The target was 5-hydroxyisourate hydrolase.

Target sequence: MSTLSTHVLDAVSGNPATGMRVEVQSRSQTGADPQTVGSGTTNDDGRVAELVPEGLAPGDYRIVFATGEWFAAQGVTGFYPEVAITFTVDEERHYHVPVLLSPFAFSTYRGS

Starting nanobody, numbered sequentially along the chain: EVQLVESGGGLVQAGGSLRLSCVASGITLEGHFLAWYRQPPGNERDWVATIVEEMTAYADSVKGRFTVSRDNAKNTLYLQMNSLEPEDTATYYCWDRDADIWGQGTLVTVSS

All structures and effects described here were predicted, and none were measured.

The first candidate combined Leu34Asn in the binder's CDR1 with Thr56Val in CDR2. Leu34 had no lasting contact with the target, and Thr56 only grazed target Leu100 and Ser107. Predicted affinity rose, and this candidate became the template, the design on which further changes were made. Asn34 made no steady contact either, and Val56 grazed the same residues, so the contacts neither explained the gain nor showed which change produced it.

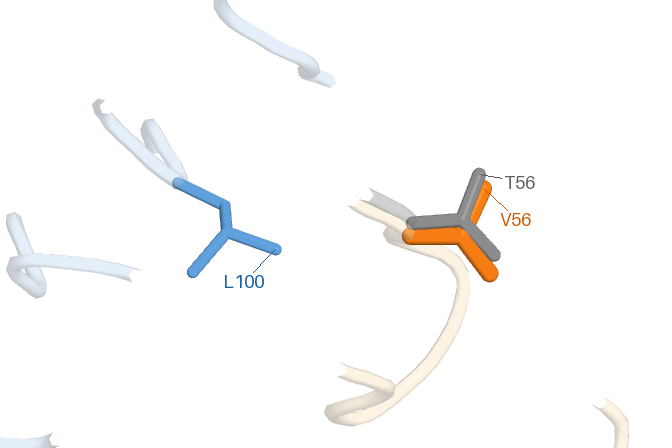
Thr56Val beside target Leu100, with the old side chain in gray, the new one in orange and the target in blue. In every panel, a dashed line is a polar contact in that particular model; only those that persist from model to model count as bonds in the text.

Glu54Leu replaced a CDR2 glutamate that lay against target Tyr109. Predicted affinity held roughly steady, and the template was kept. Leu54 rested on the same tyrosine, while binder Trp95 picked up a contact with target Ser13. The negative charge at position 54 appeared dispensable.

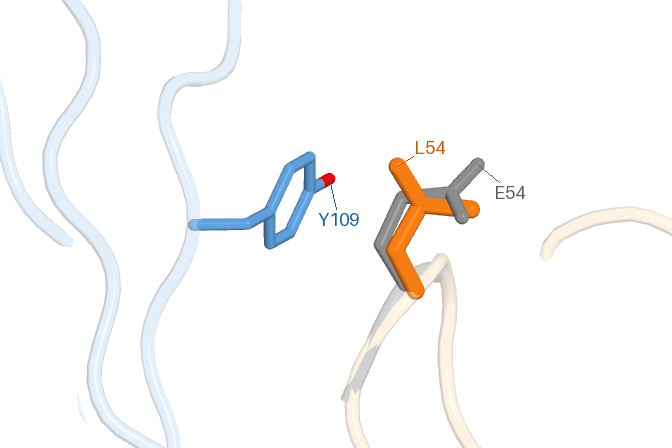
Glu54Leu next to target Tyr109.

Thr50Leu and Arg97Asn were made together. Thr50, in CDR2, hydrogen-bonded to the backbone of target Ala11 and touched Leu100; Arg97, in CDR3, lay against target Gly14 and hydrogen-bonded to its backbone. Predicted affinity fell sharply, and the binder could not be placed reliably. Losing either backbone bond could have been responsible.

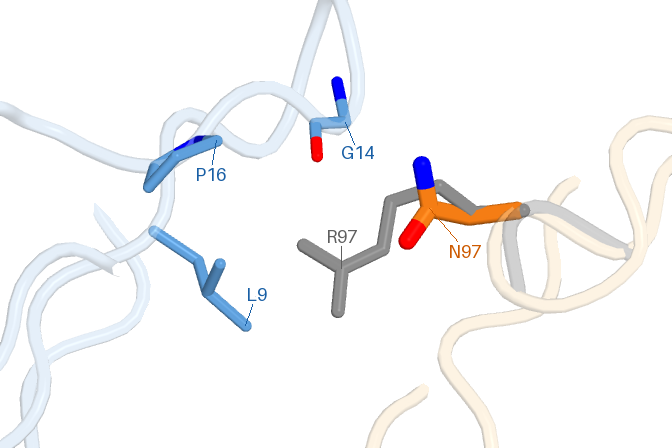
Arg97Asn laid onto the template's pose, near target Leu9, Gly14 and Pro16.

Val52Asn changed a CDR2 residue that sat against target Leu100. It was predicted to diminish binding greatly. Asn52 left Leu100 and only brushed Leu9, and a new hydrogen bond from the backbone of binder Val56 to target Ser107 did not compensate. A polar amide was probably a poor partner for these leucines, which offer it no side-chain hydrogen bonds.

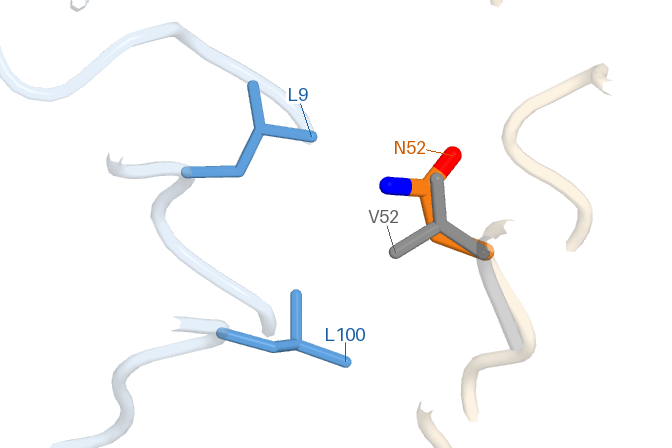
Val52Asn with target Leu9 and Leu100.

The next candidate carried Arg97Leu alone, at the arginine bonded to the backbone of target Gly14. Predicted affinity decreased steeply, and no dependable pose emerged. Leucine is shorter and has no side-chain hydrogen-bond donor, so hydrophobic contact apparently could not replace the arginine's polar link.

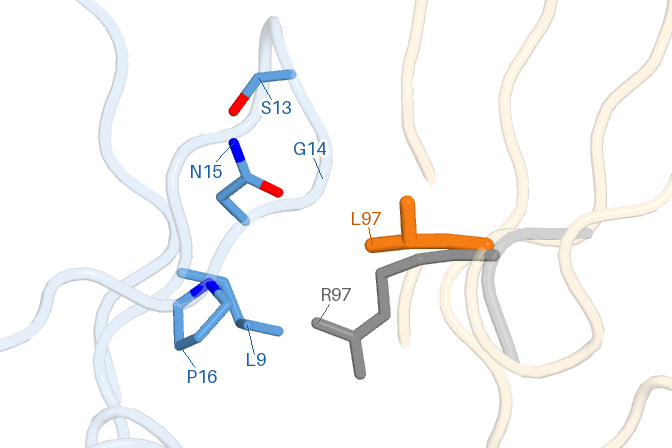
Arg97Leu laid onto the template's pose, beside target Leu9 and the Ser13 to Pro16 loop.

Phe33Leu altered a CDR1 residue whose ring lay against target Leu9, Ala11 and Gly14. Predicted affinity increased, and the change entered the template. Leu33 contacted only Gly14, so added contact at this position was not the explanation. A smaller side chain that was still hydrophobic may have fitted more comfortably against the target loop.

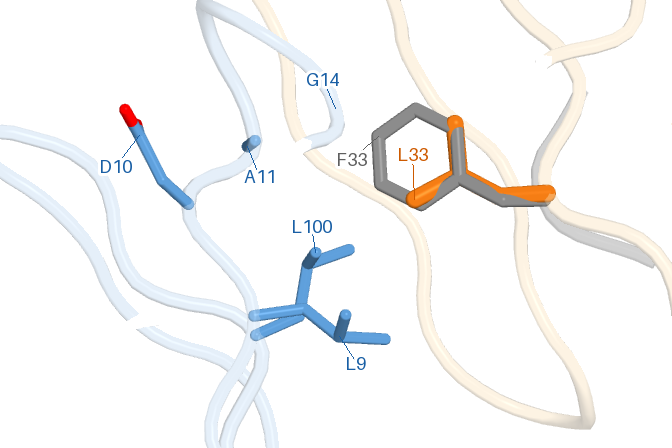
Phe33Leu among target Leu9, Asp10, Ala11, Gly14 and Leu100.

Thr50Arg was paired with Arg97Pro. In the template, Thr50 touched target Ala11 and Leu100 and bonded to the Ala11 backbone, while Arg97 bonded to the Gly14 backbone. The pair brought a large fall in predicted affinity and left the binder's position uncertain. Arginine may have been too bulky for the threonine's place, and proline cannot donate a hydrogen bond; their effects could not be separated.

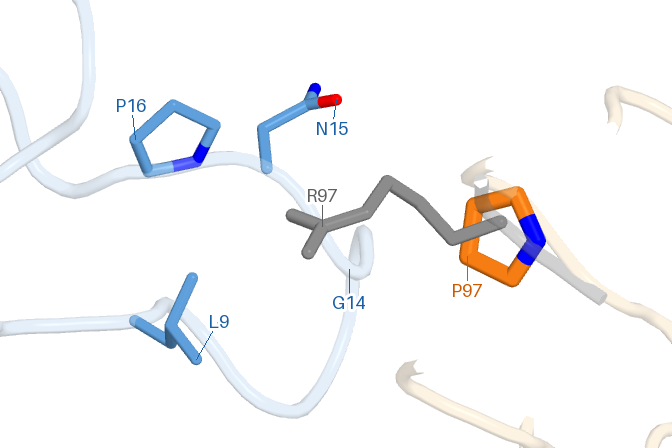
Arg97Pro laid onto the template's pose, near target Leu9, Gly14, Asn15 and Pro16.

Leu33Pro and Glu54Val changed the residues touching target Gly14 and Tyr109, respectively. Predicted affinity fell, and neither was kept. Pro33 contacted Leu9 instead of Gly14, Val54 stayed on Tyr109, and binder Thr50 lost its contact with Leu100. Since position 54 had tolerated leucine, the rigid proline was the likelier cause, though it was not tested alone.

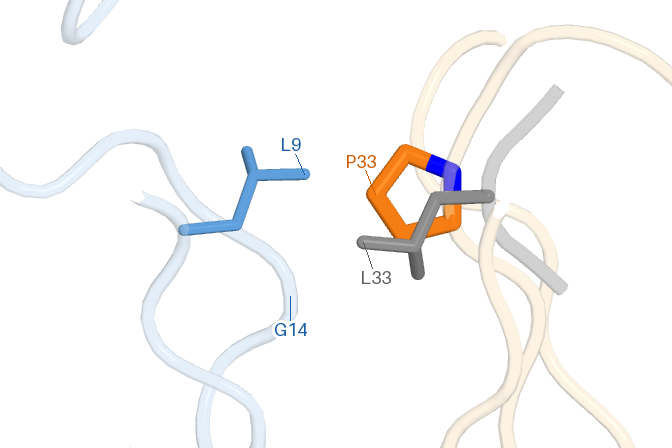
Leu33Pro with target Leu9 and Gly14.

Arg97Asp reversed the charge of the residue bonded to target Gly14. This was predicted to diminish binding severely, and the complex could not be modelled with confidence. As with leucine, the likely problem was a side chain that lacked both arginine's reach and its ability to donate a hydrogen bond to a backbone carbonyl.

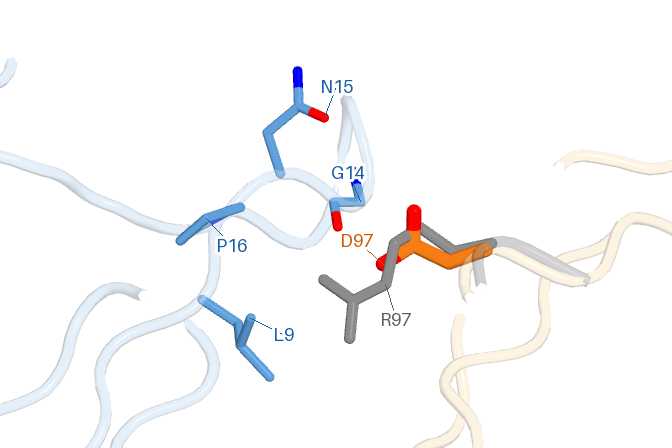
Arg97Asp laid onto the template's pose, near target Leu9, Gly14, Asn15 and Pro16.

Thr50Val came with Val56Thr, a return to the starting residue. Thr50 bonded to target Ala11 and touched Leu100, whereas Val56 only skimmed Leu100 and Ser107. Predicted affinity decreased greatly, with no trustworthy pose. Valine has threonine's shape without its hydroxyl, and Thr56 had been compatible with the starting interface, so suspicion fell on the missing hydroxyl, although the pairing left this unproven.

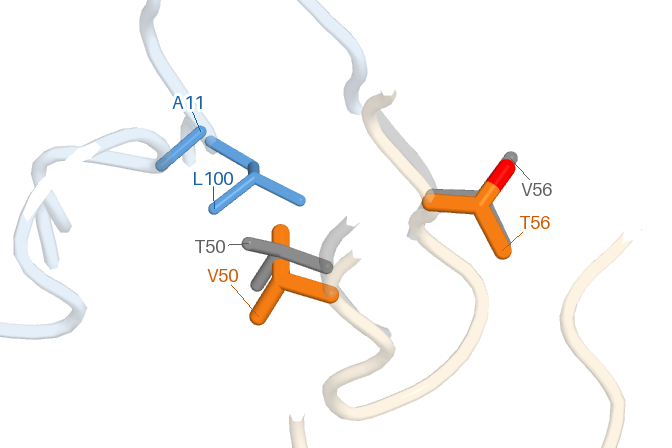
Thr50Val and Val56Thr with target Ala11 and Leu100.

Leu33Glu put an acidic residue where leucine had rested on target Gly14. Predicted affinity fell a long way, and the binder found no well-defined position. The carboxylate probably suited neither the nonpolar surface around target Leu9 and Ala11 nor the nearby negative charge of Asp10.

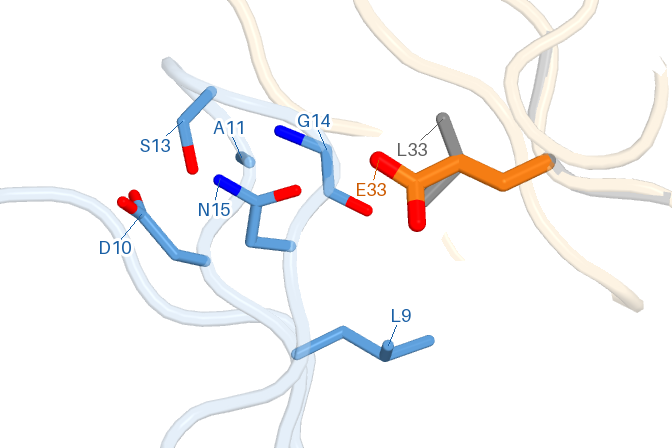
Leu33Glu laid onto the template's pose, beside target Leu9, Asp10, Ala11 and Gly14.

Met55Asn was combined with Arg97Met. Met55, in CDR2, stretched across target Pro98, Val99, Leu100, Ser107, Thr108 and Tyr109, and Arg97 held the Gly14 backbone. There was a steep decrease in predicted affinity, and the pose became unreliable. Methionine at 97 offered length but no donor group. Replacing Arg97 alone had already been very costly, so the pair said little about Asn55.

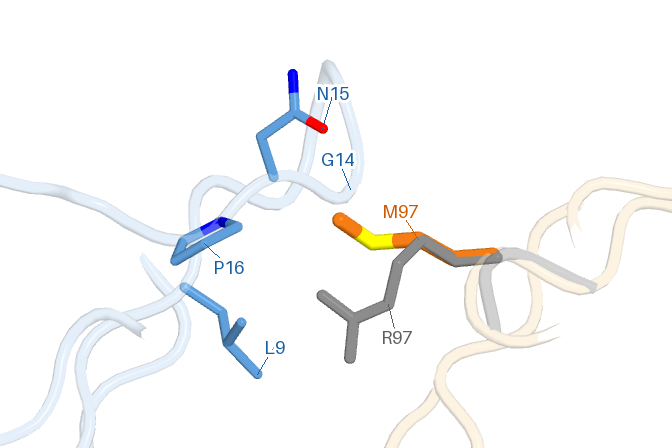
Arg97Met laid onto the template's pose, near target Leu9, Gly14, Asn15 and Pro16.

Met55Leu and Val56Leu changed neighboring residues, the first spread over the target's Pro98 to Leu100 and Ser107 to Tyr109 segments, the second at the fringe of Leu100 and Ser107. Together they were predicted to diminish binding. Leu55 kept the methionine's contacts except Val99, and the Leu56 backbone hydrogen-bonded to Ser107. Branched leucine may have followed this surface less well than flexible methionine, but either change could have contributed.

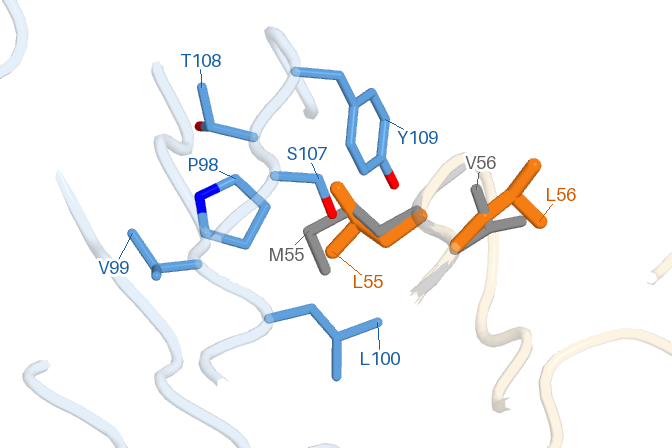
Met55Leu and Val56Leu against target Pro98 to Leu100 and Ser107 to Tyr109.

Thr50Ala trimmed the side chain that bonded to target Ala11 and touched Leu100. Predicted affinity fell heavily, and no convincing complex was obtained. Alanine lacks both the hydroxyl and the branching methyl group, so the loss suggested that threonine's hydrogen bond, its packing or both were needed.

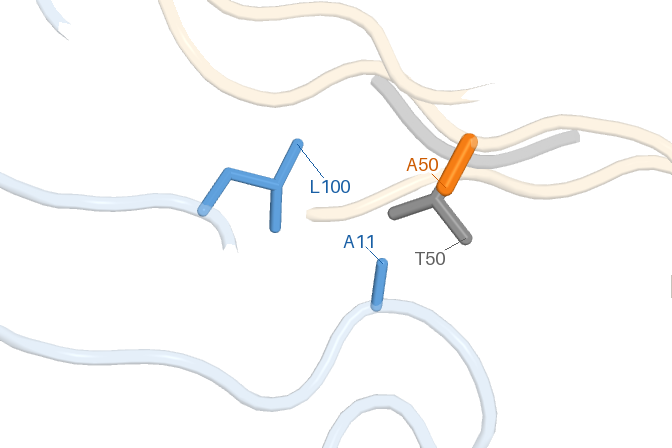
Thr50Ala with target Ala11 and Leu100.

Thr50Ser removed only the methyl group from the same residue, with its contacts to target Ala11 and Leu100. Predicted affinity decreased sharply. Ser50 still touched Ala11 and bonded to its backbone but no longer reached Leu100, while binder Leu33 gained a contact with Leu9. The hydrogen bond was evidently not enough; the methyl probably filled space against Leu100 and helped orient the hydroxyl.

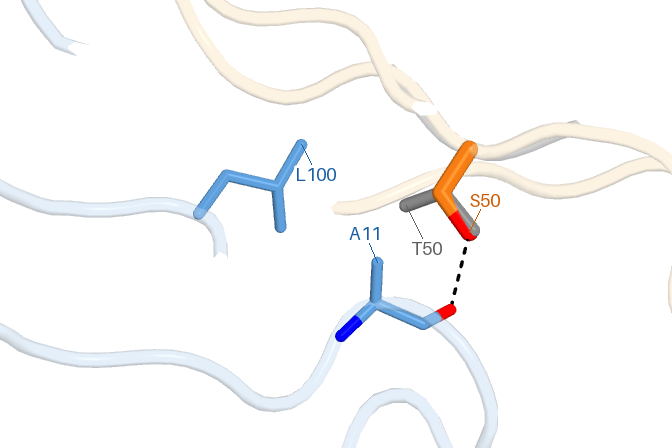
Thr50Ser with target Ala11 and Leu100.

Arg97Phe placed an aromatic ring where arginine had lain against and bonded to target Gly14. A large fall in predicted affinity followed, and the binder's placement was doubtful. Bulk apparently did not substitute for a long side chain ending in hydrogen-bond donors, a combination missing from every replacement tried here.

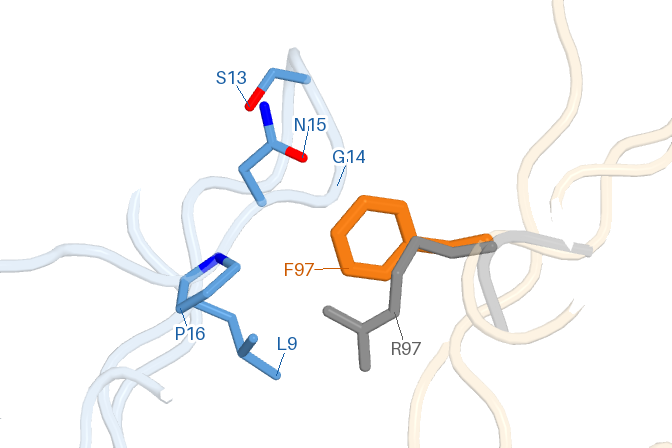
Arg97Phe laid onto the template's pose, beside target Leu9 and the Ser13 to Pro16 loop.

Ala57Val enlarged a CDR2 residue that touched only target Leu100. It was predicted to boost binding greatly, and this candidate became the template. Val57 kept Leu100 and also reached Ala11, Ala105, Phe106 and Ser107. Its added methyl groups probably filled a largely nonpolar hollow that alanine had left partly empty.

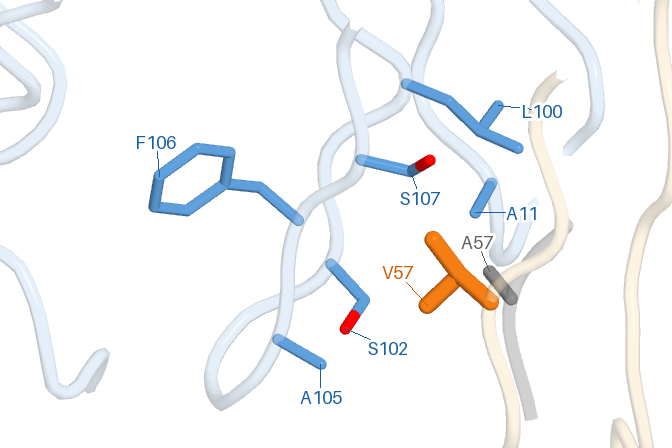
Ala57Val among target Ala11, Leu100, Ser102, Ala105, Phe106 and Ser107.

Thr50His was made with Met55Gln. Thr50 bridged target Ala11 and Leu100, and Met55 covered the patch that included Pro98 and Tyr109. Predicted affinity decreased drastically, and no reliable pose remained. Histidine could hardly mimic threonine's compact hydroxyl and methyl, and glutamine brought an amide to a largely nonpolar patch, but the loss could not be assigned to either alone.

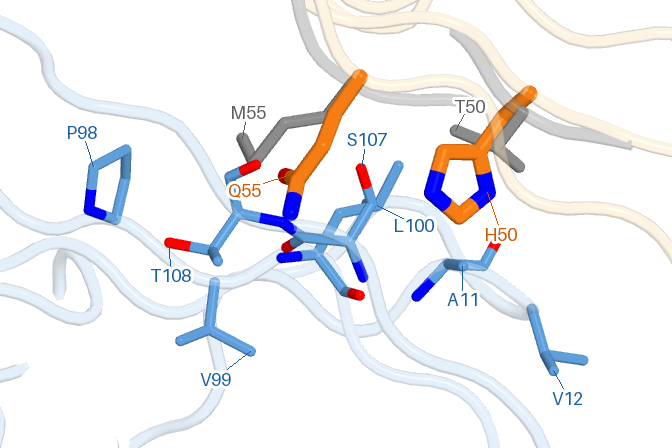
Met55Gln and Thr50His laid onto the template's pose, near target Ala11, Val12, Pro98 to Leu100, Ser107 and Thr108.

The best design carried Phe33Leu, Leu34Asn, Thr56Val and Ala57Val. Its interface was modelled with confidence, and its predicted affinity was far above that of the starting nanobody.

Final sequence: EVQLVESGGGLVQAGGSLRLSCVASGITLEGHLNAWYRQPPGNERDWVATIVEEMVVYADSVKGRFTVSRDNAKNTLYLQMNSLEPEDTATYYCWDRDADIWGQGTLVTVSS

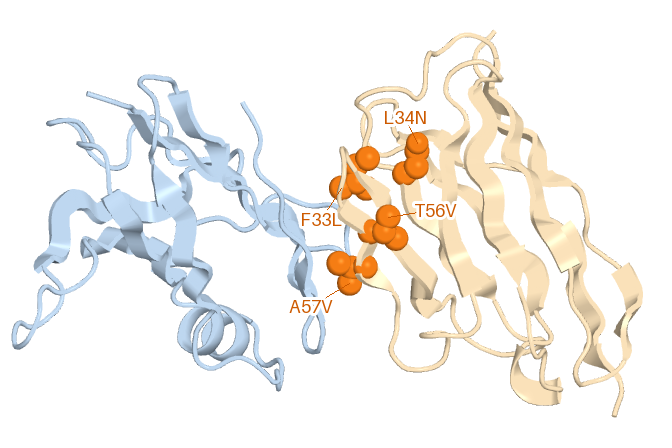
The final complex, with the target in pale blue, the binder in pale orange and the changed side chains as orange spheres.

The predictions favored a binder that hydrogen-bonded to the backbone of the target's Ala11 to Gly14 loop. Binder Thr50 bonded to Ala11 and seemed to need both its hydroxyl and its methyl, while Arg97 bonded to Gly14; every candidate that replaced either fared far worse. Framework Tyr37 and Trp47, which were never varied, added bonds to Val12 and Ala11.

Around target Leu9 and Leu100, the predictions favored closely fitting hydrophobic side chains: leucine at binder position 33, valine at 52 and, above all, valine in place of alanine at 57. Met55 covered the surface between target Pro98 and Tyr109 and appeared worth keeping, although it was changed only in pairs. Position 54 accepted glutamate or leucine, and Asn34 and Val56 helped as a pair for unclear reasons. The predictions argued against an acidic residue, and probably proline, at 33, against a polar amide at 52, and against giving up Thr50 or Arg97.